The target is an SRPBCC domain-containing protein from a Nitrososphaerota archaeon.

Target sequence: MDSKVQLALEGTTRRACRLLEERREGREERMSEVERSQDSLRISRVFPATRQRTFRAWTDPTELKKWWRVGKNFVLTVAEIDLRVGGGFRIGVESPSGSLHMVRGKFLEVVPPERLVYTWIAEDPNLKQIETLVTVEFLERGDGTEISLLHEKLKDGGLRESTRFGWASVIDGLATLLKG

Starting minibinder: SKEELEDRFDEIGFYLFSYMRPPSTKKYNEDGENVPDEEAYRALAKEHLELAKKLKEMEEEEEAQ

Co-folded model of the target and the binder:
Amino acid sequence: MDSKVQLALEGTTRRACRLLEERREGREERMSEVERSQDSLRISRVFPATRQRTFRAWTDPTELKKWWRVGKNFVLTVAEIDLRVGGGFRIGVESPSGSLHMVRGKFLEVVPPERLVYTWIAEDPNLKQIETLVTVEFLERGDGTEISLLHEKLKDGGLRESTRFGWASVIDGLATLLKG
Amino acid sequence: SKEELEDRFDEIGFYLFSYMRPPSTKKYNEDGENVPDEEAYRALAKEHLELAKKLKEMEEEEEAQ
Repeated sequence: MDSKVQLALEGTTRRACRLLEERREGREERMSEVERSQDSLRISRVFPATRQRTFRAWTDPTELKKWWRVGKNFVLTVAEIDLRVGGGFRIGVESPSGSLHMVRGKFLEVVPPERLVYTWIAEDPNLKQIETLVTVEFLERGDGTEISLLHEKLKDGGLRESTRFGWASVIDGLATLLKG
Repeated sequence: SKEELEDRFDEIGFYLFSYMRPPSTKKYNEDGENVPDEEAYRALAKEHLELAKKLKEMEEEEEAQ
């Protein structure tokens, strides 16, 4: 019991160490990718759940509030989803100080339970919005599901690695949900 | 303290991930528009990496006693 709960809560320092490992790996891949493709990242992970269960966890607002977070203290508290092509979504992440930070997007493809394509735009009333693109595939892997996430239109190399960190942190939260 | 460094690490990670830009990474252009300050943003990303290195060093020191 206690060891399983402790393993379900990943500490910030372990996430920091993962960033260093992923940045070194990303740098090696980037040397190869820089010759061919510069503005994207891909992250994947296998989960012990069906595609239907995993897709629901990713798309149901009630589910998102259970697992979606960045680090320990940046938790999703707002989730609004119109899950259809042309539908929009908004998520709100609350900081430790109580500030609410909004991200929005629009679905370009919705193919349950296997594929989503949507835009990703942080809301900032004082800046021009930068639109990026996320593709999520839910692939059968035995009795489990591999999520393969491709995030594109990321213009800066440092931004790509920090975005990889963010998705890795979010995906760790999903892994905790689906294990228990 | 380690906790303060961890909190800063998570904060920067979130800002970079969400594109939620603090005032320190914004500037005014010739037209008076508030636009991204890309140099400041990259400096924030560099700070994030340096915090990761520091946290790793602290973790290793704690394990070694």

Every structure and outcome described here is a computed prediction, and none has been measured.

## Design 1: A45I

Ala45, in the binder's second helix, makes no lasting contact with the target. With isoleucine here, the design outperforms the starting sequence in silico and becomes the parent for subsequent changes. Ile45 rests against Gly158 and Leu159 in a target helix, probably filling space that alanine leaves open. Elsewhere, the backbone of binder Phe17 gains a hydrogen bond to target Trp120, while binder Phe9 and Asp10 lose interactions with target Thr12.

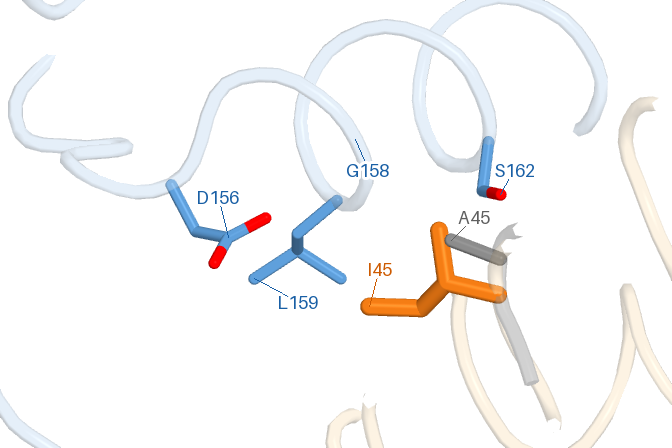
A45I near Gly158 and Leu159, with the old side chain in gray, the new one in orange and target residues in blue. These views use one predicted model apiece and draw its polar contacts as dashes; a bond that most other predictions lack is treated as absent in the text.

## Design 2: G13Y

Gly13, in the binder's first helix, only grazes target Val70. The tyrosine design ranks far lower than the parent and cannot be placed reliably on the target. A likely explanation is that the helix passes too close to the target here to accommodate a ring.

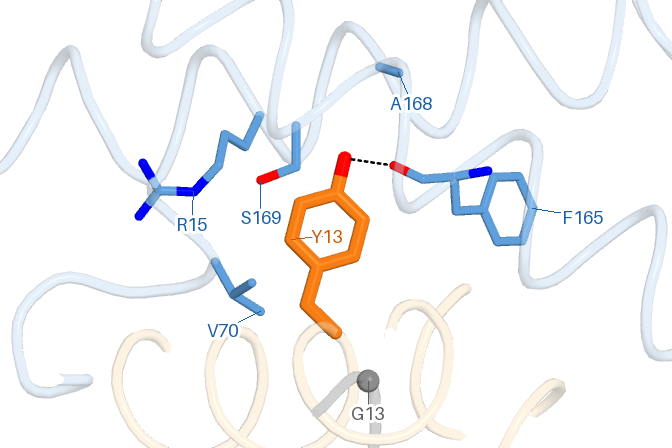
G13Y with target Val70, Phe165 and Ser169.

## Design 3: E60K

This change reverses the charge of Glu60, a second-helix binder residue with no steady partner on the target. The ranking hardly moves, and the parent is kept. Lysine finds no partner either, which suggests that the position lies outside the interface.

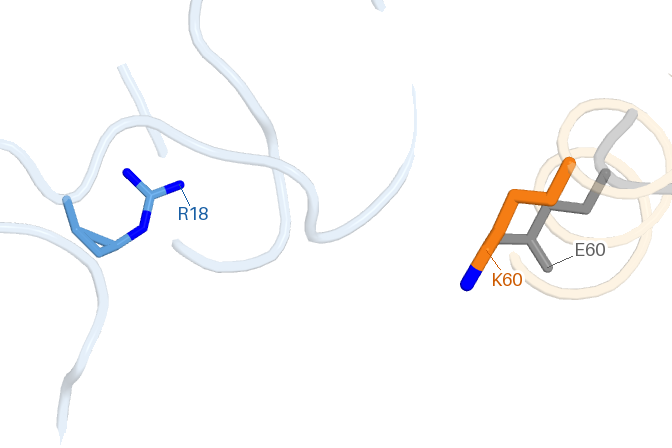
E60K and target Arg18.

## Design 4: I45F

Binder Ile45 lies against target Gly158 and Leu159. Phenylalanine performs about as well in silico, so isoleucine stays. The ring keeps these contacts and also reaches target Asp156 as the binder shifts its pose. The site seems to accept either large hydrophobic side chain.

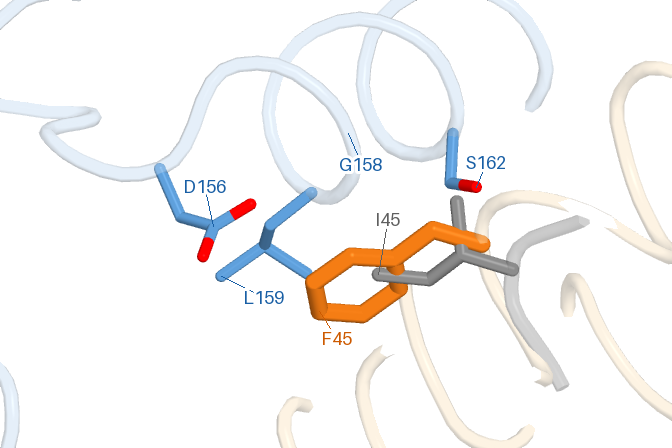
I45F beside target Asp156, Gly158 and Leu159.

## Design 5: D10R

Asp10, in the binder's first helix, touches Phe74 in a target loop. Arginine underperforms the parent by a wide margin in silico, and the prediction yields no dependable pose. Its length or its positive charge may be unwelcome near target Lys72, although there are no contacts to confirm either idea.

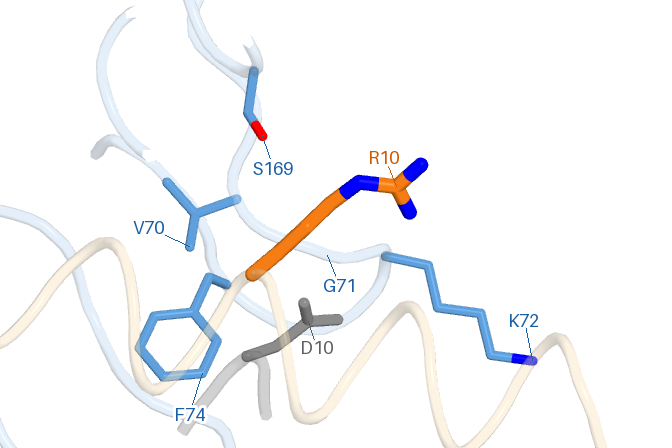
D10R with target Gly71, Lys72 and Phe74.

## Design 6: D10T

Here binder Asp10, next to target Phe74, becomes a small, neutral, branched residue. The design ranks lower and is set aside. Thr10 touches target Val70 and Phe74, but the pose shifts and binder Phe17 loses its own contact with Val70. Since threonine and arginine both do worse, aspartate's charge or shape probably matters.

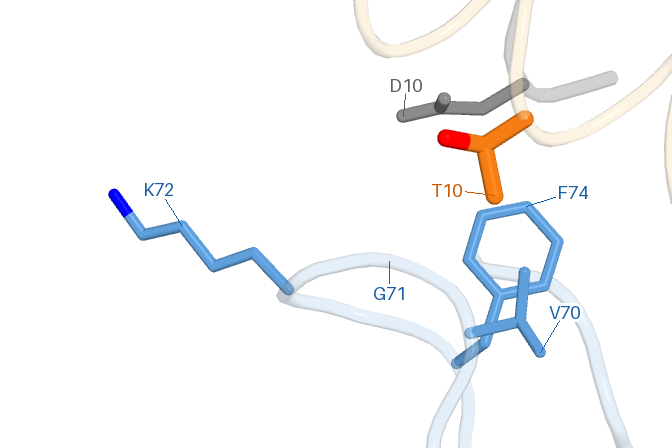
D10T near target Val70 and Phe74.

## Design 7: I45N

A polar residue of similar size replaces binder Ile45, which contacts target Gly158 and Leu159. This design underperforms the parent in silico. Asn45 still meets Gly158 and adds a hydrogen bond to target Ser162, but both it and binder Leu16 lose touch with Leu159. The hydrogen bond apparently does not make up for the lost hydrophobic packing.

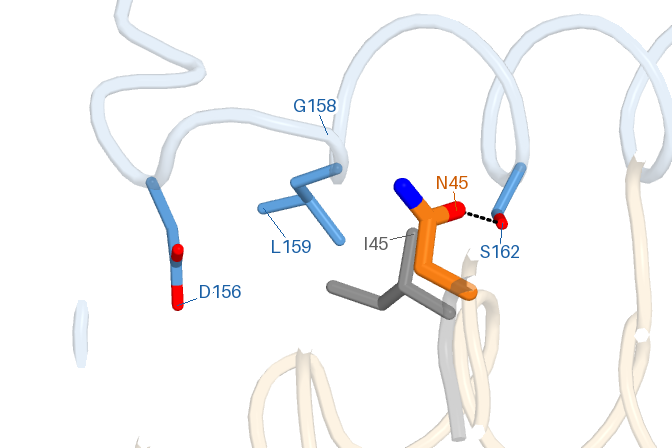
I45N with target Gly158, Leu159 and Ser162.

## Design 8: Y15H

Tyr15, in the binder's first helix, leans on His101 in a target strand. Histidine ranks about level with tyrosine and is not adopted. His15 preserves the contact, so either ring appears adequate, even though binder Phe17 loses its backbone hydrogen bond to target Trp120.

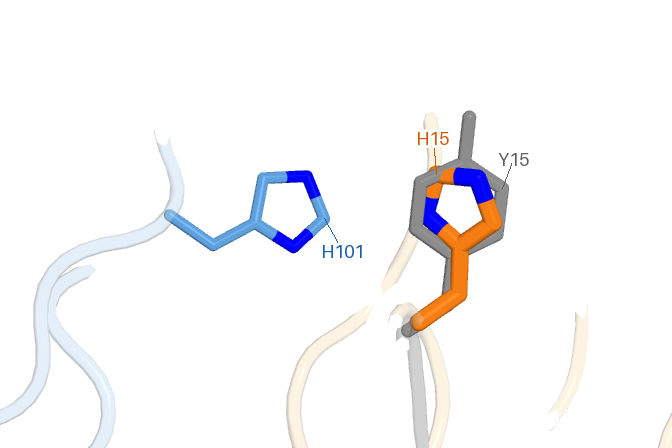
Y15H beside target His101.

## Design 9: Y19G

Tyr19, in the binder loop just after the first helix, contacts target Trp120, Ala122, Leu154 and Leu159. Removing its side chain gives a design that ranks higher and becomes the parent. Gly19 merely brushes Ala122, so the contacts do not explain the gain. Perhaps tyrosine crowds the site, or glycine lets the backbone leave the helix more easily.

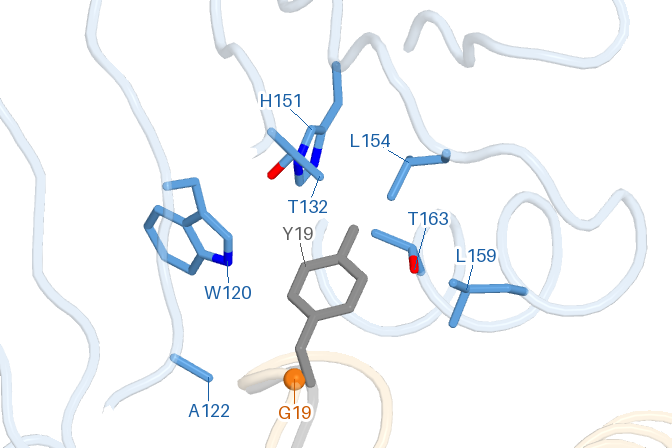
Y19G among target Trp120, Ala122, Leu154 and Leu159.

## Design 10: D10V

In the current parent, binder Asp10 sits against target Gly71 and Phe74. Valine ranks far lower, and aspartate is retained. Val10 meets target Val70, Phe74 and Phe165 in a shifted pose, where binder Phe17 no longer touches target Trp68 or Val70. As with threonine, a branched, uncharged residue may take up space at Val70 at the expense of Phe17.

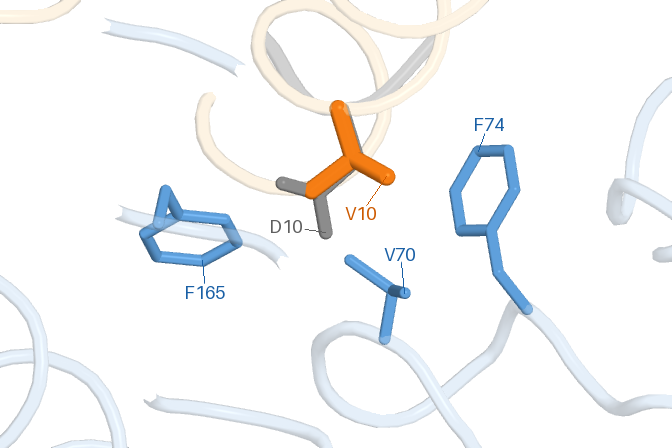
D10V with target Val70, Phe74 and Phe165, showing the old binder laid onto the new pose.

## Design 11: F17S

Phe17, in the binder's first helix, nestles among target Trp68, Val70, Trp120, Thr163, Gly166, Trp167 and Val170. Serine underperforms it severely in silico, leaving the binder without a reliable pose. The ring probably anchors the complex in this largely hydrophobic pocket, which a small polar side chain cannot fill.

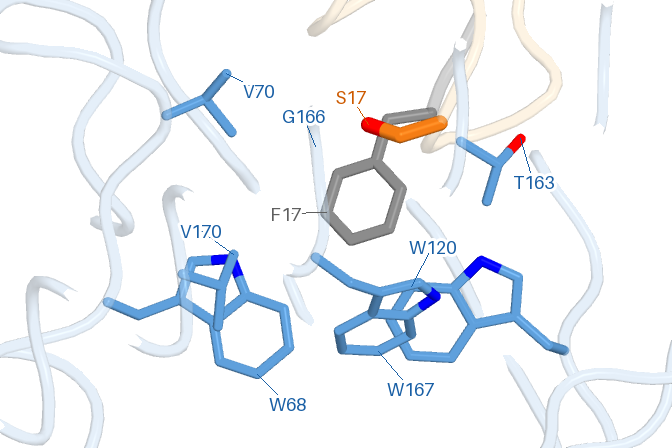
F17S amid target Trp68, Val70, Trp120 and Trp167.

## Design 12: F14A

One helical turn from Phe17, binder Phe14 touches target Phe74, Val93, Ser95 and His101. The alanine design outperforms the parent in silico and replaces it. Ala14 still reaches Phe74 and His101, and binder Asp10 gains a hydrogen bond to the backbone of target Lys72. Less bulk may let the helix settle more comfortably against that loop.

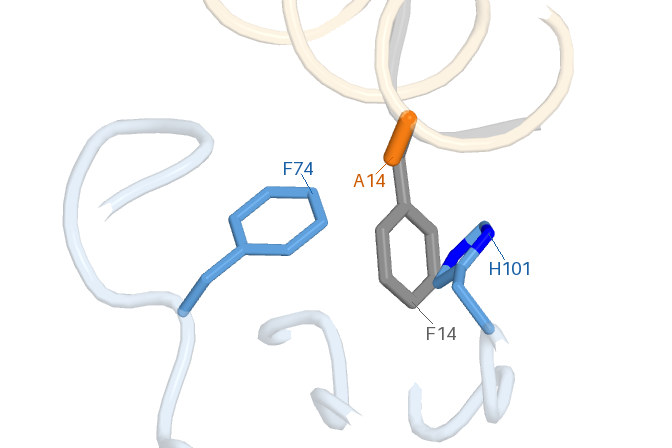
F14A near target Phe74 and His101, with the old binder superimposed on the new pose.

## Design 13: E59D

Glu59, in the binder's second helix, has no persistent target contact in the parent. Shortening it to aspartate leaves the ranking essentially unchanged, so the change is dropped. Asp59 has the same charge and likewise stays unengaged, which probably explains the tie.

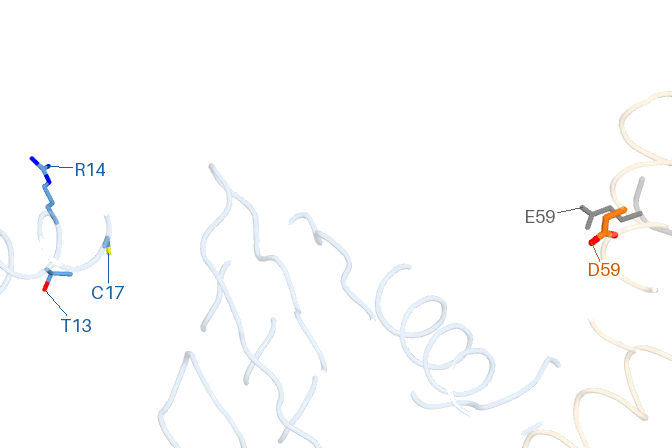
E59D with target Thr13, Arg14 and Cys17.

## Design 14: A14V

Binder Ala14 meets target Phe74 and His101. Valine roughly matches it in silico, and the parent stands. Val14 keeps those neighbors and adds target Val70. There seems to be room for a small branched side chain here, though less for phenylalanine.

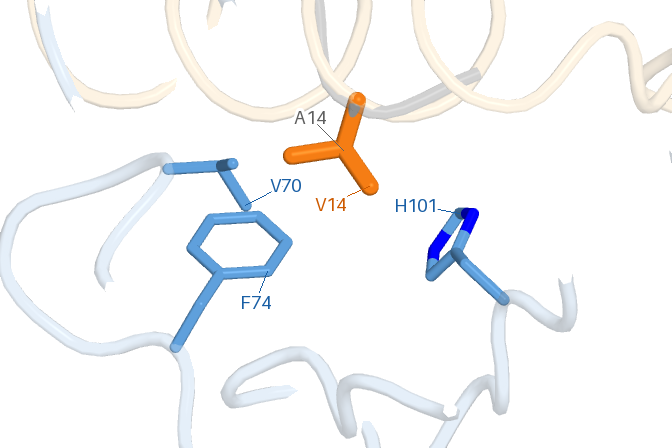
A14V beside target Val70, Phe74 and His101.

## Design 15: E63L

Glu63, near the end of the binder's second helix, does not steadily engage the target. The leucine design ranks about the same and is not carried forward. Leu63 makes no regular contact either, so its hydrophobic surface presumably has nothing on the target to cover.

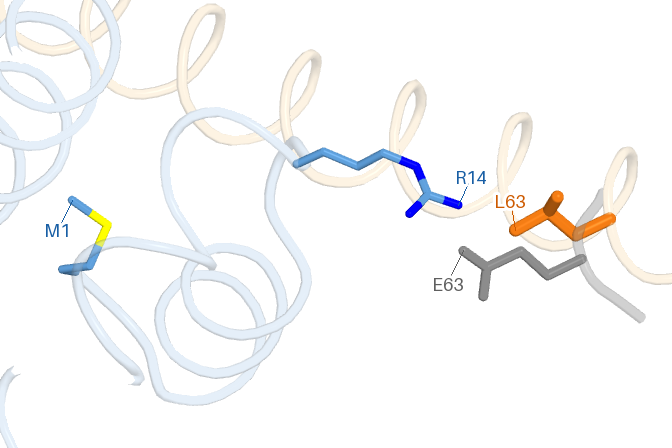
E63L with target Met1 and Arg14.

## Design 16: M20N

Met20, in the binder's loop, lies along target His101, Met102 and Ala122. Asparagine ranks higher, making this design the parent. Asn20 touches only Ala122, and binder Ala14 and Leu16 shed some contacts, but binder Asp7 and Asp10 gain hydrogen bonds to target Asn73. The benefit may be indirect, with a shorter residue at position 20 letting the first helix engage that target loop.

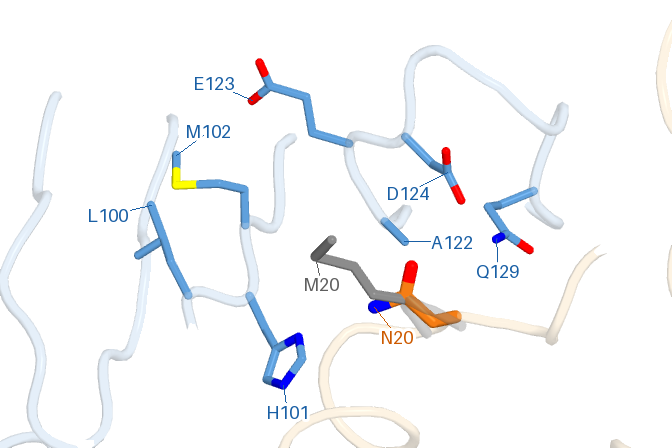
M20N near target His101, Met102 and Ala122.

## Design 17: S18F

Ser18 ends the binder's first helix, where its backbone forms a hydrogen bond with the backbone of target Ala122. Phenylalanine underperforms in silico, so serine stays. The ring contacts target Trp68, Val70, Ile91, Val93, His101, Met102 and Val103. However, binder Glu6 loses a salt bridge to target Lys72, and binder Asp7 and Asp10 lose hydrogen bonds to target Asn73. Making room for the ring probably disturbs this polar network.

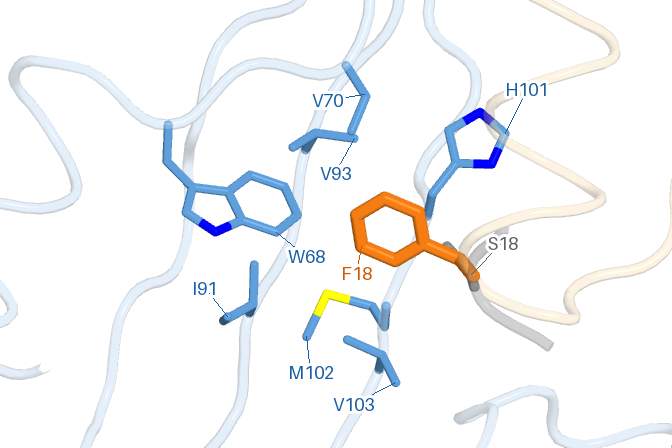
S18F among target Trp68, Val93, His101 and Val103.

## The resulting binder

The best design carries F14A/Y19G/M20N/A45I. It ranks far higher than the starting sequence, and its interface is predicted with confidence.

Final sequence: SKEELEDRFDEIGAYLFSGNRPPSTKKYNEDGENVPDEEAYRALIKEHLELAKKLKEMEEEEEAQ

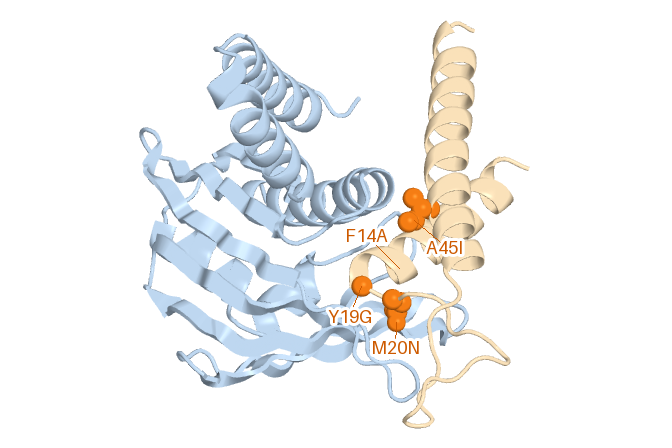
The whole final complex, with the target in pale blue, the binder in pale orange and side chains that differ from the start as orange spheres.

The predictions favor a binder anchored by Phe17 in the pocket around target Trp120 and Trp167, with a large hydrophobic residue, isoleucine or phenylalanine, at binder position 45 against target Gly158 and Leu159. They also favor aspartate at binder position 10, which joins Glu6 and Asp7 in polar contacts with target Lys72 and Asn73.

Around these anchors, the preferred binder residues are small: glycine at 13 and 19, alanine or valine at 14, serine at 18 and asparagine at 20. Tyrosine or histidine serves at 15, and the changes tried at 59, 60 and 63 make little difference. The predictions argue against shrinking Phe17 to serine, replacing Asp10, putting a small or polar residue at 45, and placing aromatic rings at 13, 14, 18 or 19, even where a ring touches more of the target.